# Mutating a helical minibinder against GrpE

The target is the nucleotide exchange factor GrpE from Phytoplasma.

Target sequence: MNKLKLQLEQQKKEFDEQILKNQAELINFKKRSKQQNIQDVKYASMNFIGDLLMPLEQLEKVLEYSTDNELLKKYLSGFRMIQQQIQNVLQTEGVEEIKALDKIFDPALHHAIETISDRKKPNKTNLKVLQKGYLYKEKILRPAMVQVNEWSDENGKN

Starting binder: MLMELIKLLEAWMEAFIEALESPGGGGPDDEELEEALENILRVLRRAIEKFRRRIERAERRRRRRHR

Structure prediction before any mutation:
């Protein structure tokens, strides 16, 4: 009697401990799953905005098109209005252009795809922006592609 | 709001491309404009579909975890 009762109490204790462990594991799994979901949505939005940059830039170039056709002028005007509203929404969401023109080259924000040497202009400075760069909420969507001025006084000295 | 503006842009682009394809619509310069707009539209549709798939996958994972 006493030995059997002790065994039952020990088995119940072990069962209760296992239930508590399983409940804790389920709570931790739910927390990890929720956090992963939040991160998945955040990265999907960043990727989507990044995928829009090139087609919106191409649209900007197309909208420089000049024509005498009054119907085409009206369509182009509608495109310009929609593009402006899209740009306003992107800015409000936290998309910002990296201002690189006439700035000192910064490898964290800029990517040099051309280098020239013009001693009449500041050294290690971006002279042209060949492709605009963008930030989204403090993260880089795309670095600015720049032409950097780099010269040395003599024998490679800065 | 961004998705709604992109869809409005798509609809405007499709209507414009259709107008350019009319028999009285185009010269050589209009044809280049139409091609440029079609390329932009194709890229926009791909970006939207890629985004939609990612959101749908995230929603499916969320529903499974609530079980």

Every structure and every change in binding described here is a computed prediction, not a measurement.

## The edges of the interface

The first mutant is A11R. In the starting design, our current lead, A11 sits on helix 1 and makes no lasting contact with GrpE. The mutation is predicted to be neutral and is not kept. R11 finds no partner either, although the binder shifts and its N-terminal contacts rearrange. The position probably has room for a long, charged side chain but nothing to offer it.

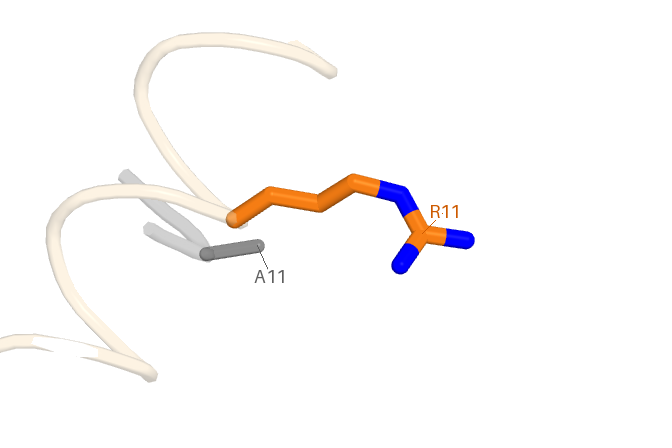
A11R, with the old side chain gray and the new one orange; target residues, blue in other close-ups, are too distant to appear. Here and below, any dashes link polar atoms that lie close in one sampled model; a bond that most other predictions lack is treated as absent in the text.

Next, M1Y is paired with R54V. The binder's M1 rests against target V89, while R54, on helix 2, only grazes target N47. Together they are computed to be strongly unfavorable. The binder can no longer be placed reliably on GrpE, so there are no contacts to tell us whether the added ring or the lost charge is responsible.

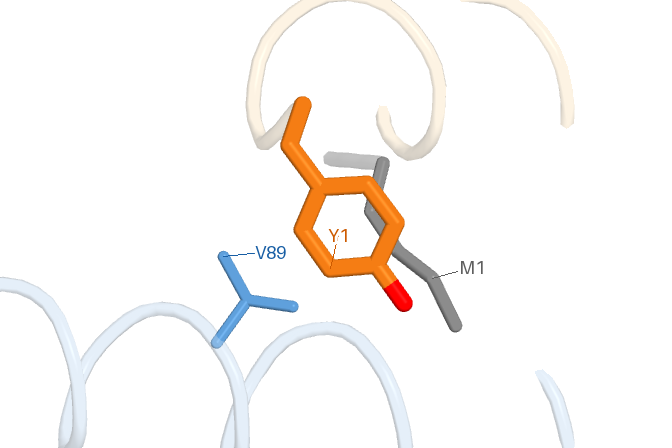
M1Y beside target V89.

R62H changes a residue near the end of helix 2 that just reaches target N37. This mutant scores about level with the current lead, which stays. The histidine lies more fully against N37, but a little extra contact with this polar edge seems to count for little.

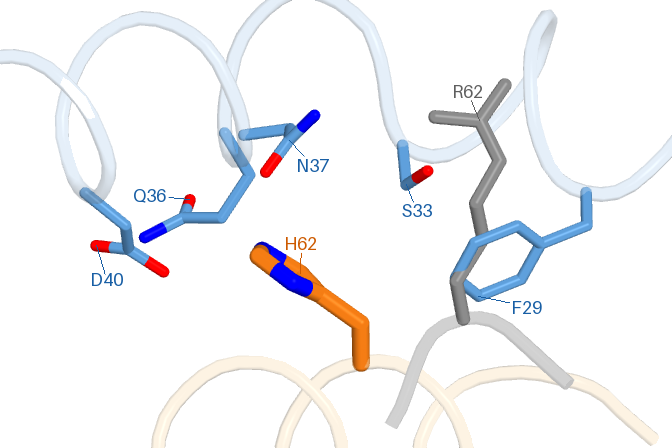
R62H with target F29, S33, Q36, N37 and D40.

At the other end of helix 2, D30E lengthens an acidic side chain that hydrogen-bonds to target Y65 and touches target L72. The mutant is predicted to bind more tightly and becomes the current lead. E30 still touches L72 but now hydrogen-bonds to N69 in the target's loop. Since the charge is unchanged, the likely benefit is reach: one more methylene may let the carboxylate meet a better-placed partner.

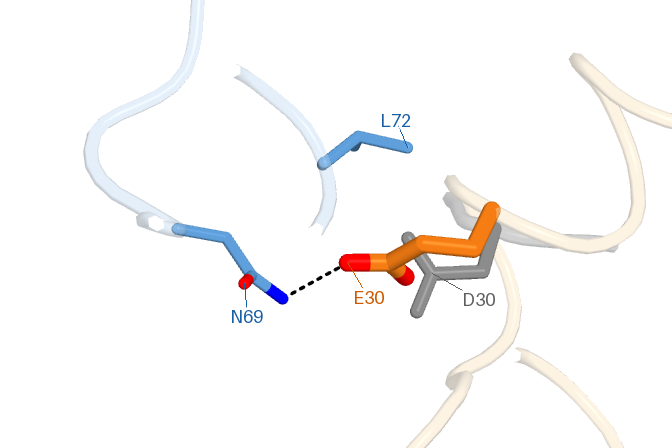
D30E next to target N69 and L72.

## The hydrophobic face and its borders

L5W, M13V and A47L arrive together. Binder L5 lies against target Q85, I86 and V89, binder M13 against target F79, and binder A47 against target F48. The combination is expected to make little difference and is set aside. W5 trades V89 for target L26, V13 still reaches F79, and L47 meets target D51 and L52 instead of F48. These sites may accept hydrophobic residues of several sizes, or gains and losses may cancel.

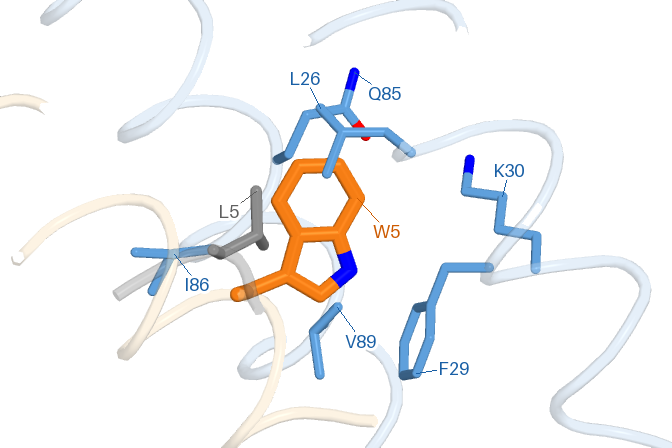
L5W among target L26, F29, Q85, I86 and V89.

L37Q, K50A and F51L all fall on helix 2. L37 contacts target V62 and F79, K50 forms a salt bridge with target D51, and F51 covers target A44 and F48. This mutant scores far below the current lead, and no dependable complex emerges. Each mutation could plausibly cost something: a polar amide enters a greasy patch, a charge pair disappears, and a broad ring is lost. Their shares cannot be separated.

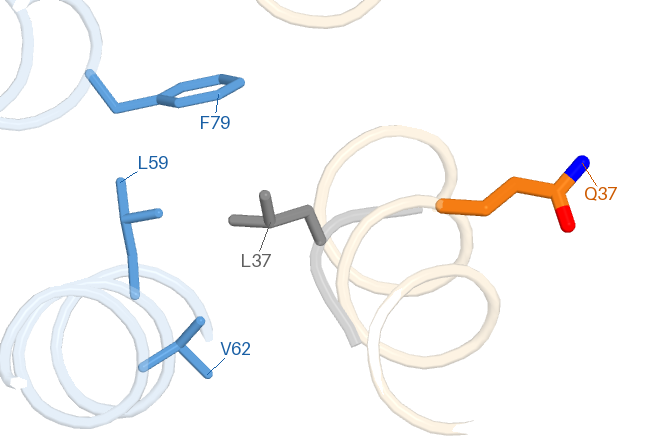
L37Q with target L59, V62 and F79.

L33V shortens a binder residue that touches target L72 and L76, and R62T replaces the arginine that brushes target N37. The pair is predicted to be neutral, so the current lead stands. V33 contacts target Y65 instead, and T62 hydrogen-bonds to N37. With arginine, histidine and threonine all faring alike, binder position 62 appears permissive.

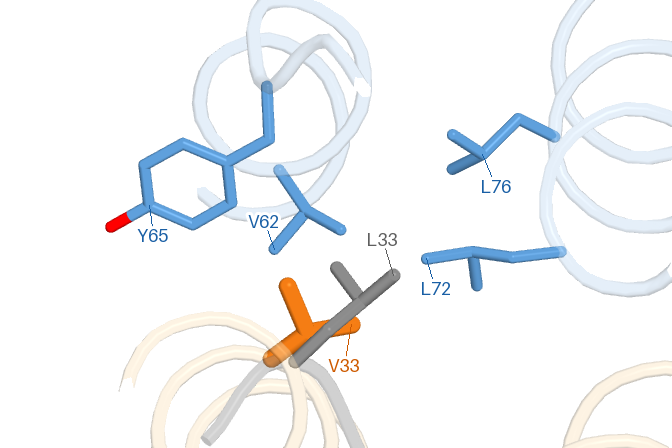
L33V near target V62, Y65, L72 and L76.

The following mutant combines L44W with F51L. Binder L44 sits against target P55 and L56, and binder F51 against target A44 and F48. These mutations are expected to hurt badly, and the binder's position becomes uncertain. Tryptophan may be too bulky for the middle of the interface. However, F51L is common to this mutant and the earlier triple on helix 2, so losing the ring could account for both results.

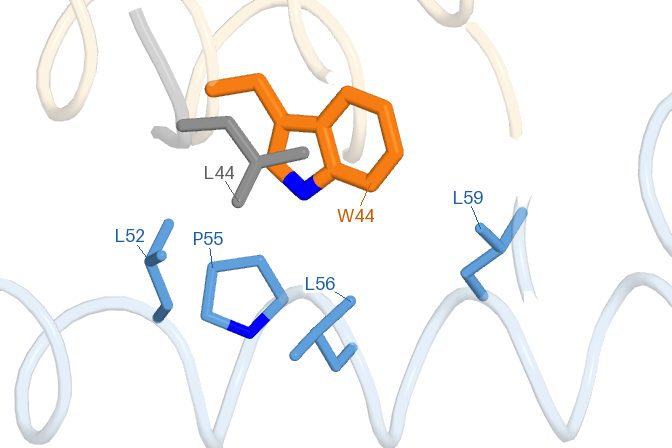
L44W with target L52, P55, L56 and L59.

Now consider I6V, E18D and F51Y. On the binder, I6 only skims target L52 and I86, E18 has no stable partner, and F51 lies on target A44 and F48. The set is computed to be favorable, and all three mutations join D30E in the current lead. Y51 keeps a ring against F48 and adds a hydrogen bond to the backbone of target Y43. V6 settles against F48 and L52, while D18 remains unengaged. Tyrosine is an appealing explanation, since it adds a hydroxyl without giving up aromatic packing, but no mutant isolates it from the other two changes.

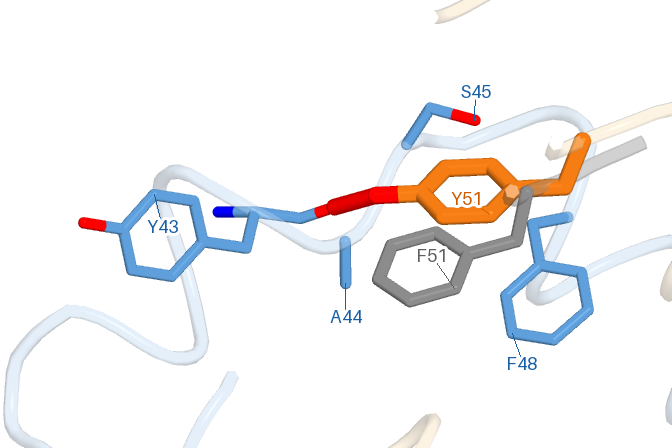
F51Y beside target Y43, A44, S45 and F48.

## The N-terminus and the middle of helix 2

L2M alters the binder's N-terminal loop, where leucine nestles among target F48, L52, V89 and L90. The mutant is predicted to bind more weakly and is dropped. M2 keeps F48 but otherwise moves to target S45, I49 and E93. The binder shifts too, and its M3, L5 and V6 each give up a contact. Branched leucine may seat this end better than the more flexible methionine does.

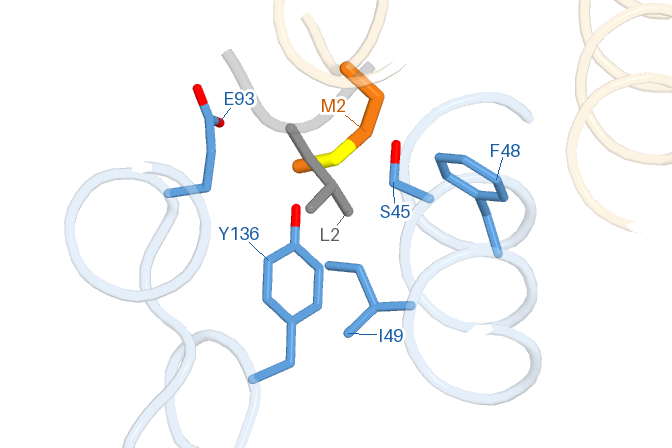
L2M among target S45, F48, I49, E93 and Y136.

A36T enlarges a helix 2 residue that is only just within reach of target V62. Predicted binding is essentially unchanged, and alanine stays. Threonine makes the same glancing contact, probably because it is too short to close the gap.

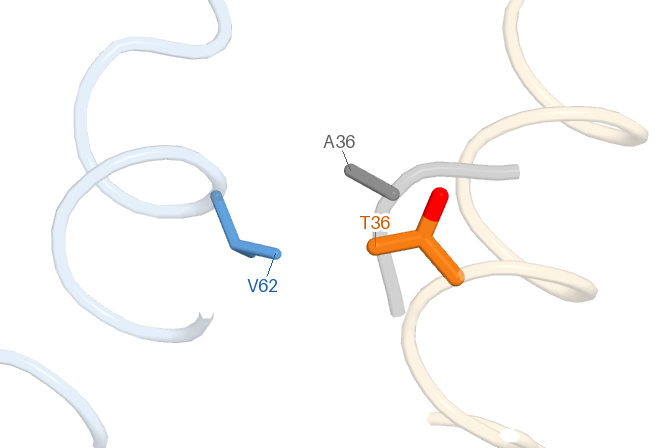
A36T opposite target V62.

A36M puts a longer side chain at that same spot beside target V62. It scores neither clearly above nor clearly below the current lead and is not adopted. Methionine does lie against target K61 and V62, but the cost of ordering a flexible chain may offset the surface it covers. A new contact need not bring a predicted gain.

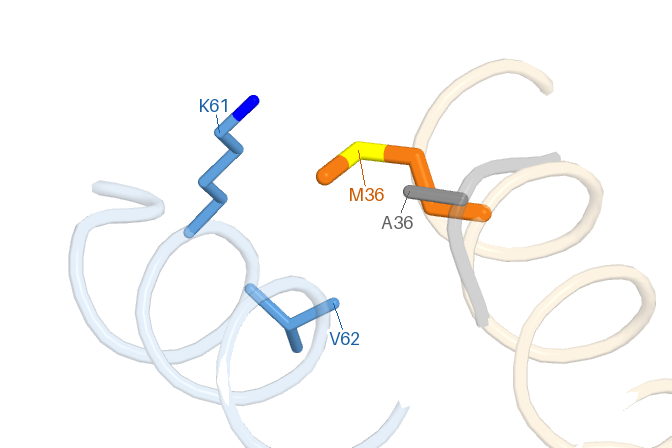
A36M with target K61 and V62.

I48P replaces a helix 2 isoleucine that makes only light contact with the target's F48. The mutation is predicted to be severely deleterious, leaving no credible bound arrangement. So small a contact is unlikely to explain so large an effect. Proline lacks the backbone NH needed for helical hydrogen bonding, and it probably distorts a helix that carries much of the interface.

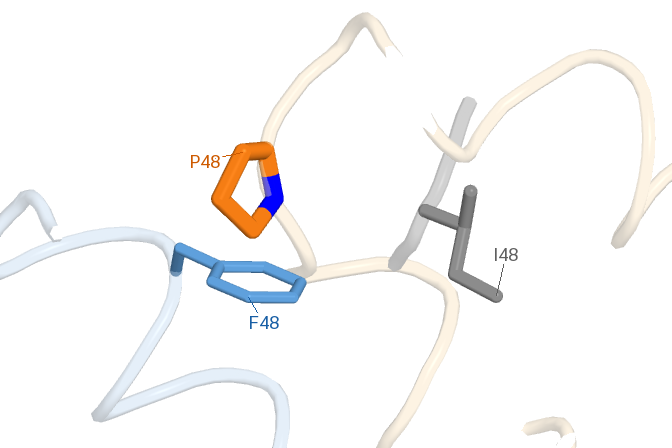
Binder mutation I48P beside target F48.

## Helix 1 and the flanking contacts of helix 2

L5I moves the branch point of a binder side chain that now touches target F29, Q85 and I86. It is expected neither to help nor to hurt, and leucine is retained. I5 keeps Q85 and I86 and exchanges F29 for target V89, while binder R54 loses a salt bridge to target D51. As the earlier tryptophan suggests, this position seems to accept varied hydrophobic shapes.

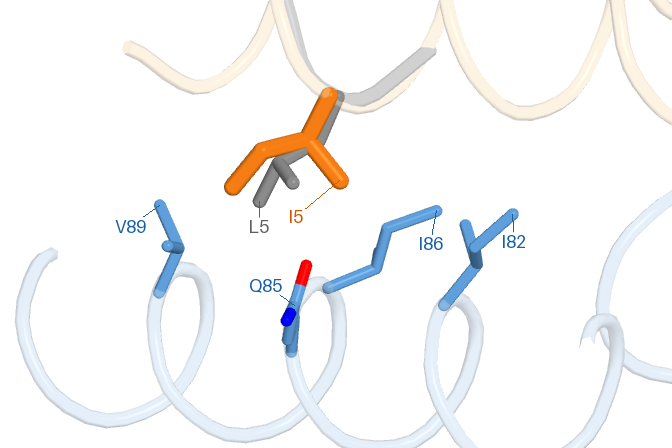
L5I near target I82, Q85, I86 and V89.

E4D and A15L both lie on helix 1. In the current lead, E4 forms a salt bridge with target R32, and A15 tucks against target Y75, with a backbone hydrogen bond to it. This pair is computed to be highly unfavorable. Neither new residue holds a contact, and the binder moves, losing some of the packing at its L2 and M3. Aspartate may be too short for the bridge, or leucine too large to fit beside Y75, or both.

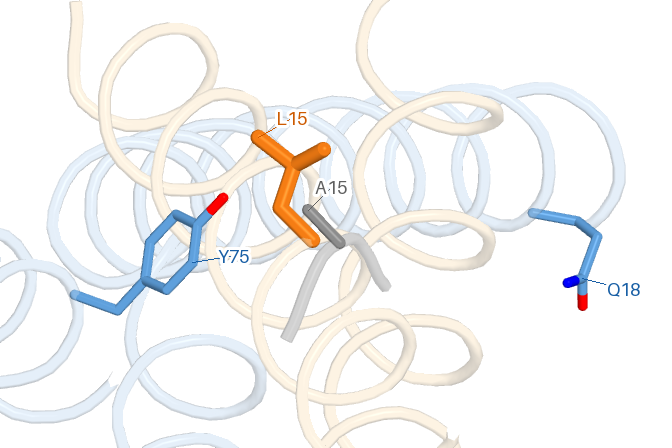
A15L with target Q18 and Y75.

V6M and I40L each replace a β-branched binder residue. V6 contacts target F48 and L52, and I40 contacts target P55 and Q58. The mutant is predicted to bind much more weakly. M6 adds target I86, and L40 swaps Q58 for target L59, which hardly explains the result. Further along helix 2, however, V43 parts from target M54, and A47 and R54 part from target D51. The new shapes may disturb how that helix sits.

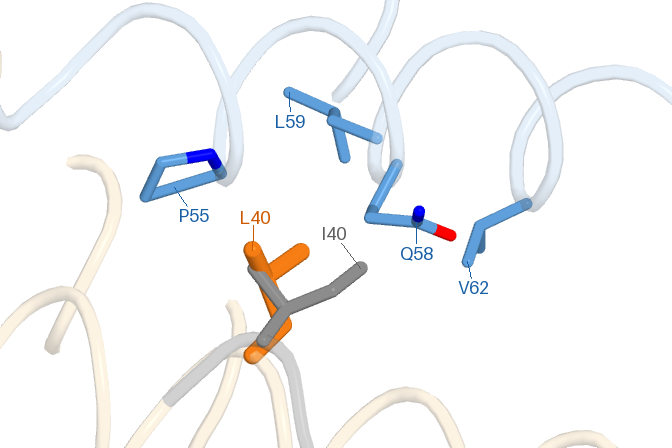
I40L among target P55, Q58, L59 and V62.

L2M returns, now with A58I and R60G. Binder L2 contacts target F48, L52, V89 and L90, whereas A58 and R60, late in helix 2, have no steady partners. The trio scores below the current lead and is not carried forward. The binder shifts, M2 again moves toward target S45 and I49, and I58 reaches target D40 and V41. L2M is the likeliest cause, being unfavorable on its own, although glycine may also loosen the helix.

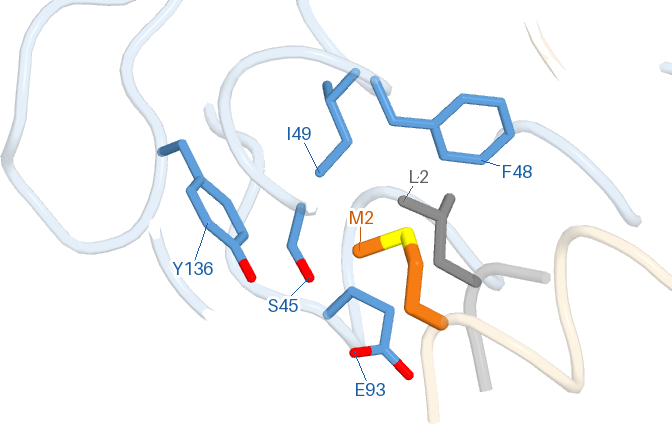
L2M in the triple mutant, with target S45, F48, I49, E93 and Y136.

A58I is also tried alongside F16I. Binder A58 has no stable contact, while binder F16 spreads across target L72, Y75 and F79. The pair is predicted to be beneficial and enters the current lead. I16 touches only F79, and I58 again lies against target D40 and V41. The binder resettles, with its L2 leaving target L52, V89 and L90 for S45, I49 and E93. Methionine makes a similar move in the L2M mutants, so that relocation alone cannot explain their results. A smaller residue at 16 may allow a new fit while I58 extends the interface, but neither mutation is tested alone.

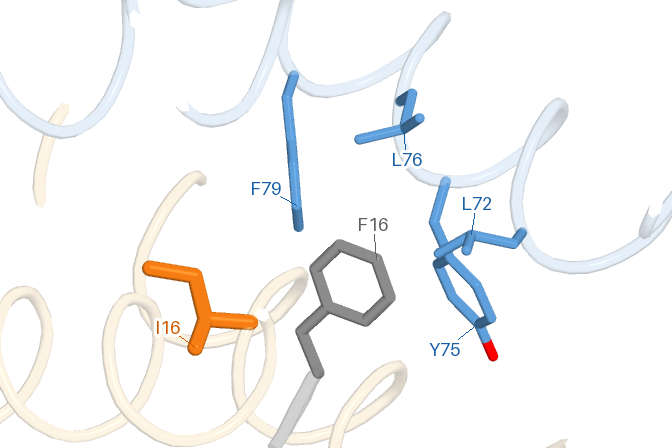
F16I beside target L72, Y75, L76 and F79.

## The interface as a whole

The best design carries I6V, F16I, E18D, D30E, F51Y and A58I. It scores far above the starting binder, and its interface is predicted with confidence.

Final binder: MLMELVKLLEAWMEAIIDALESPGGGGPDEEELEEALENILRVLRRAIEKYRRRIERIERRRRRRHR

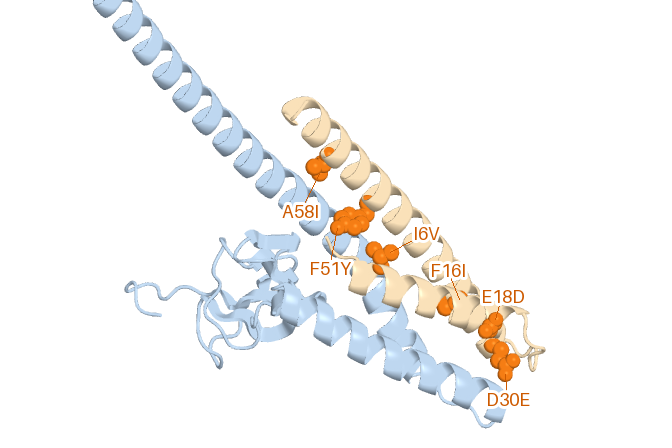
The final complex, with GrpE pale blue, the binder pale orange and the side chains that differ from the start as orange spheres.

The predictions favor two intact helices presenting a continuous hydrophobic face. At one end, binder L2, L5, V6 and L9 gather around target F48. Binder W12, A15, I16 and L37 surround target F79, binder L33 meets target V62, Y65 and L72, and binder I40, V43 and L44 cover target P55. Shape appears to matter: leucine is preferred to methionine at binder position 2, and the favored combinations have valine at 6, isoleucine at 16 and 58, and an aromatic ring, here tyrosine, at 51.

Around that face, the modelled complex pairs binder K50 and R61 with target D51 and D40, and binder S22 hydrogen-bonds to target Y75. Glutamate is favored over aspartate at binder position 30, although its bond to target N69 does not persist in the final model. Binder positions 11, 36 and 62 seem indifferent to the substitutions tried, and position 5 tolerates other large hydrophobic residues.

The clearest thing to avoid is proline at binder position 48, within helix 2. With less certainty, because the mutations come in groups, the predictions also argue against extra bulk at 15 or 44, a polar residue at 37, methionine at 6 with leucine at 40, and loss of the ring at 51.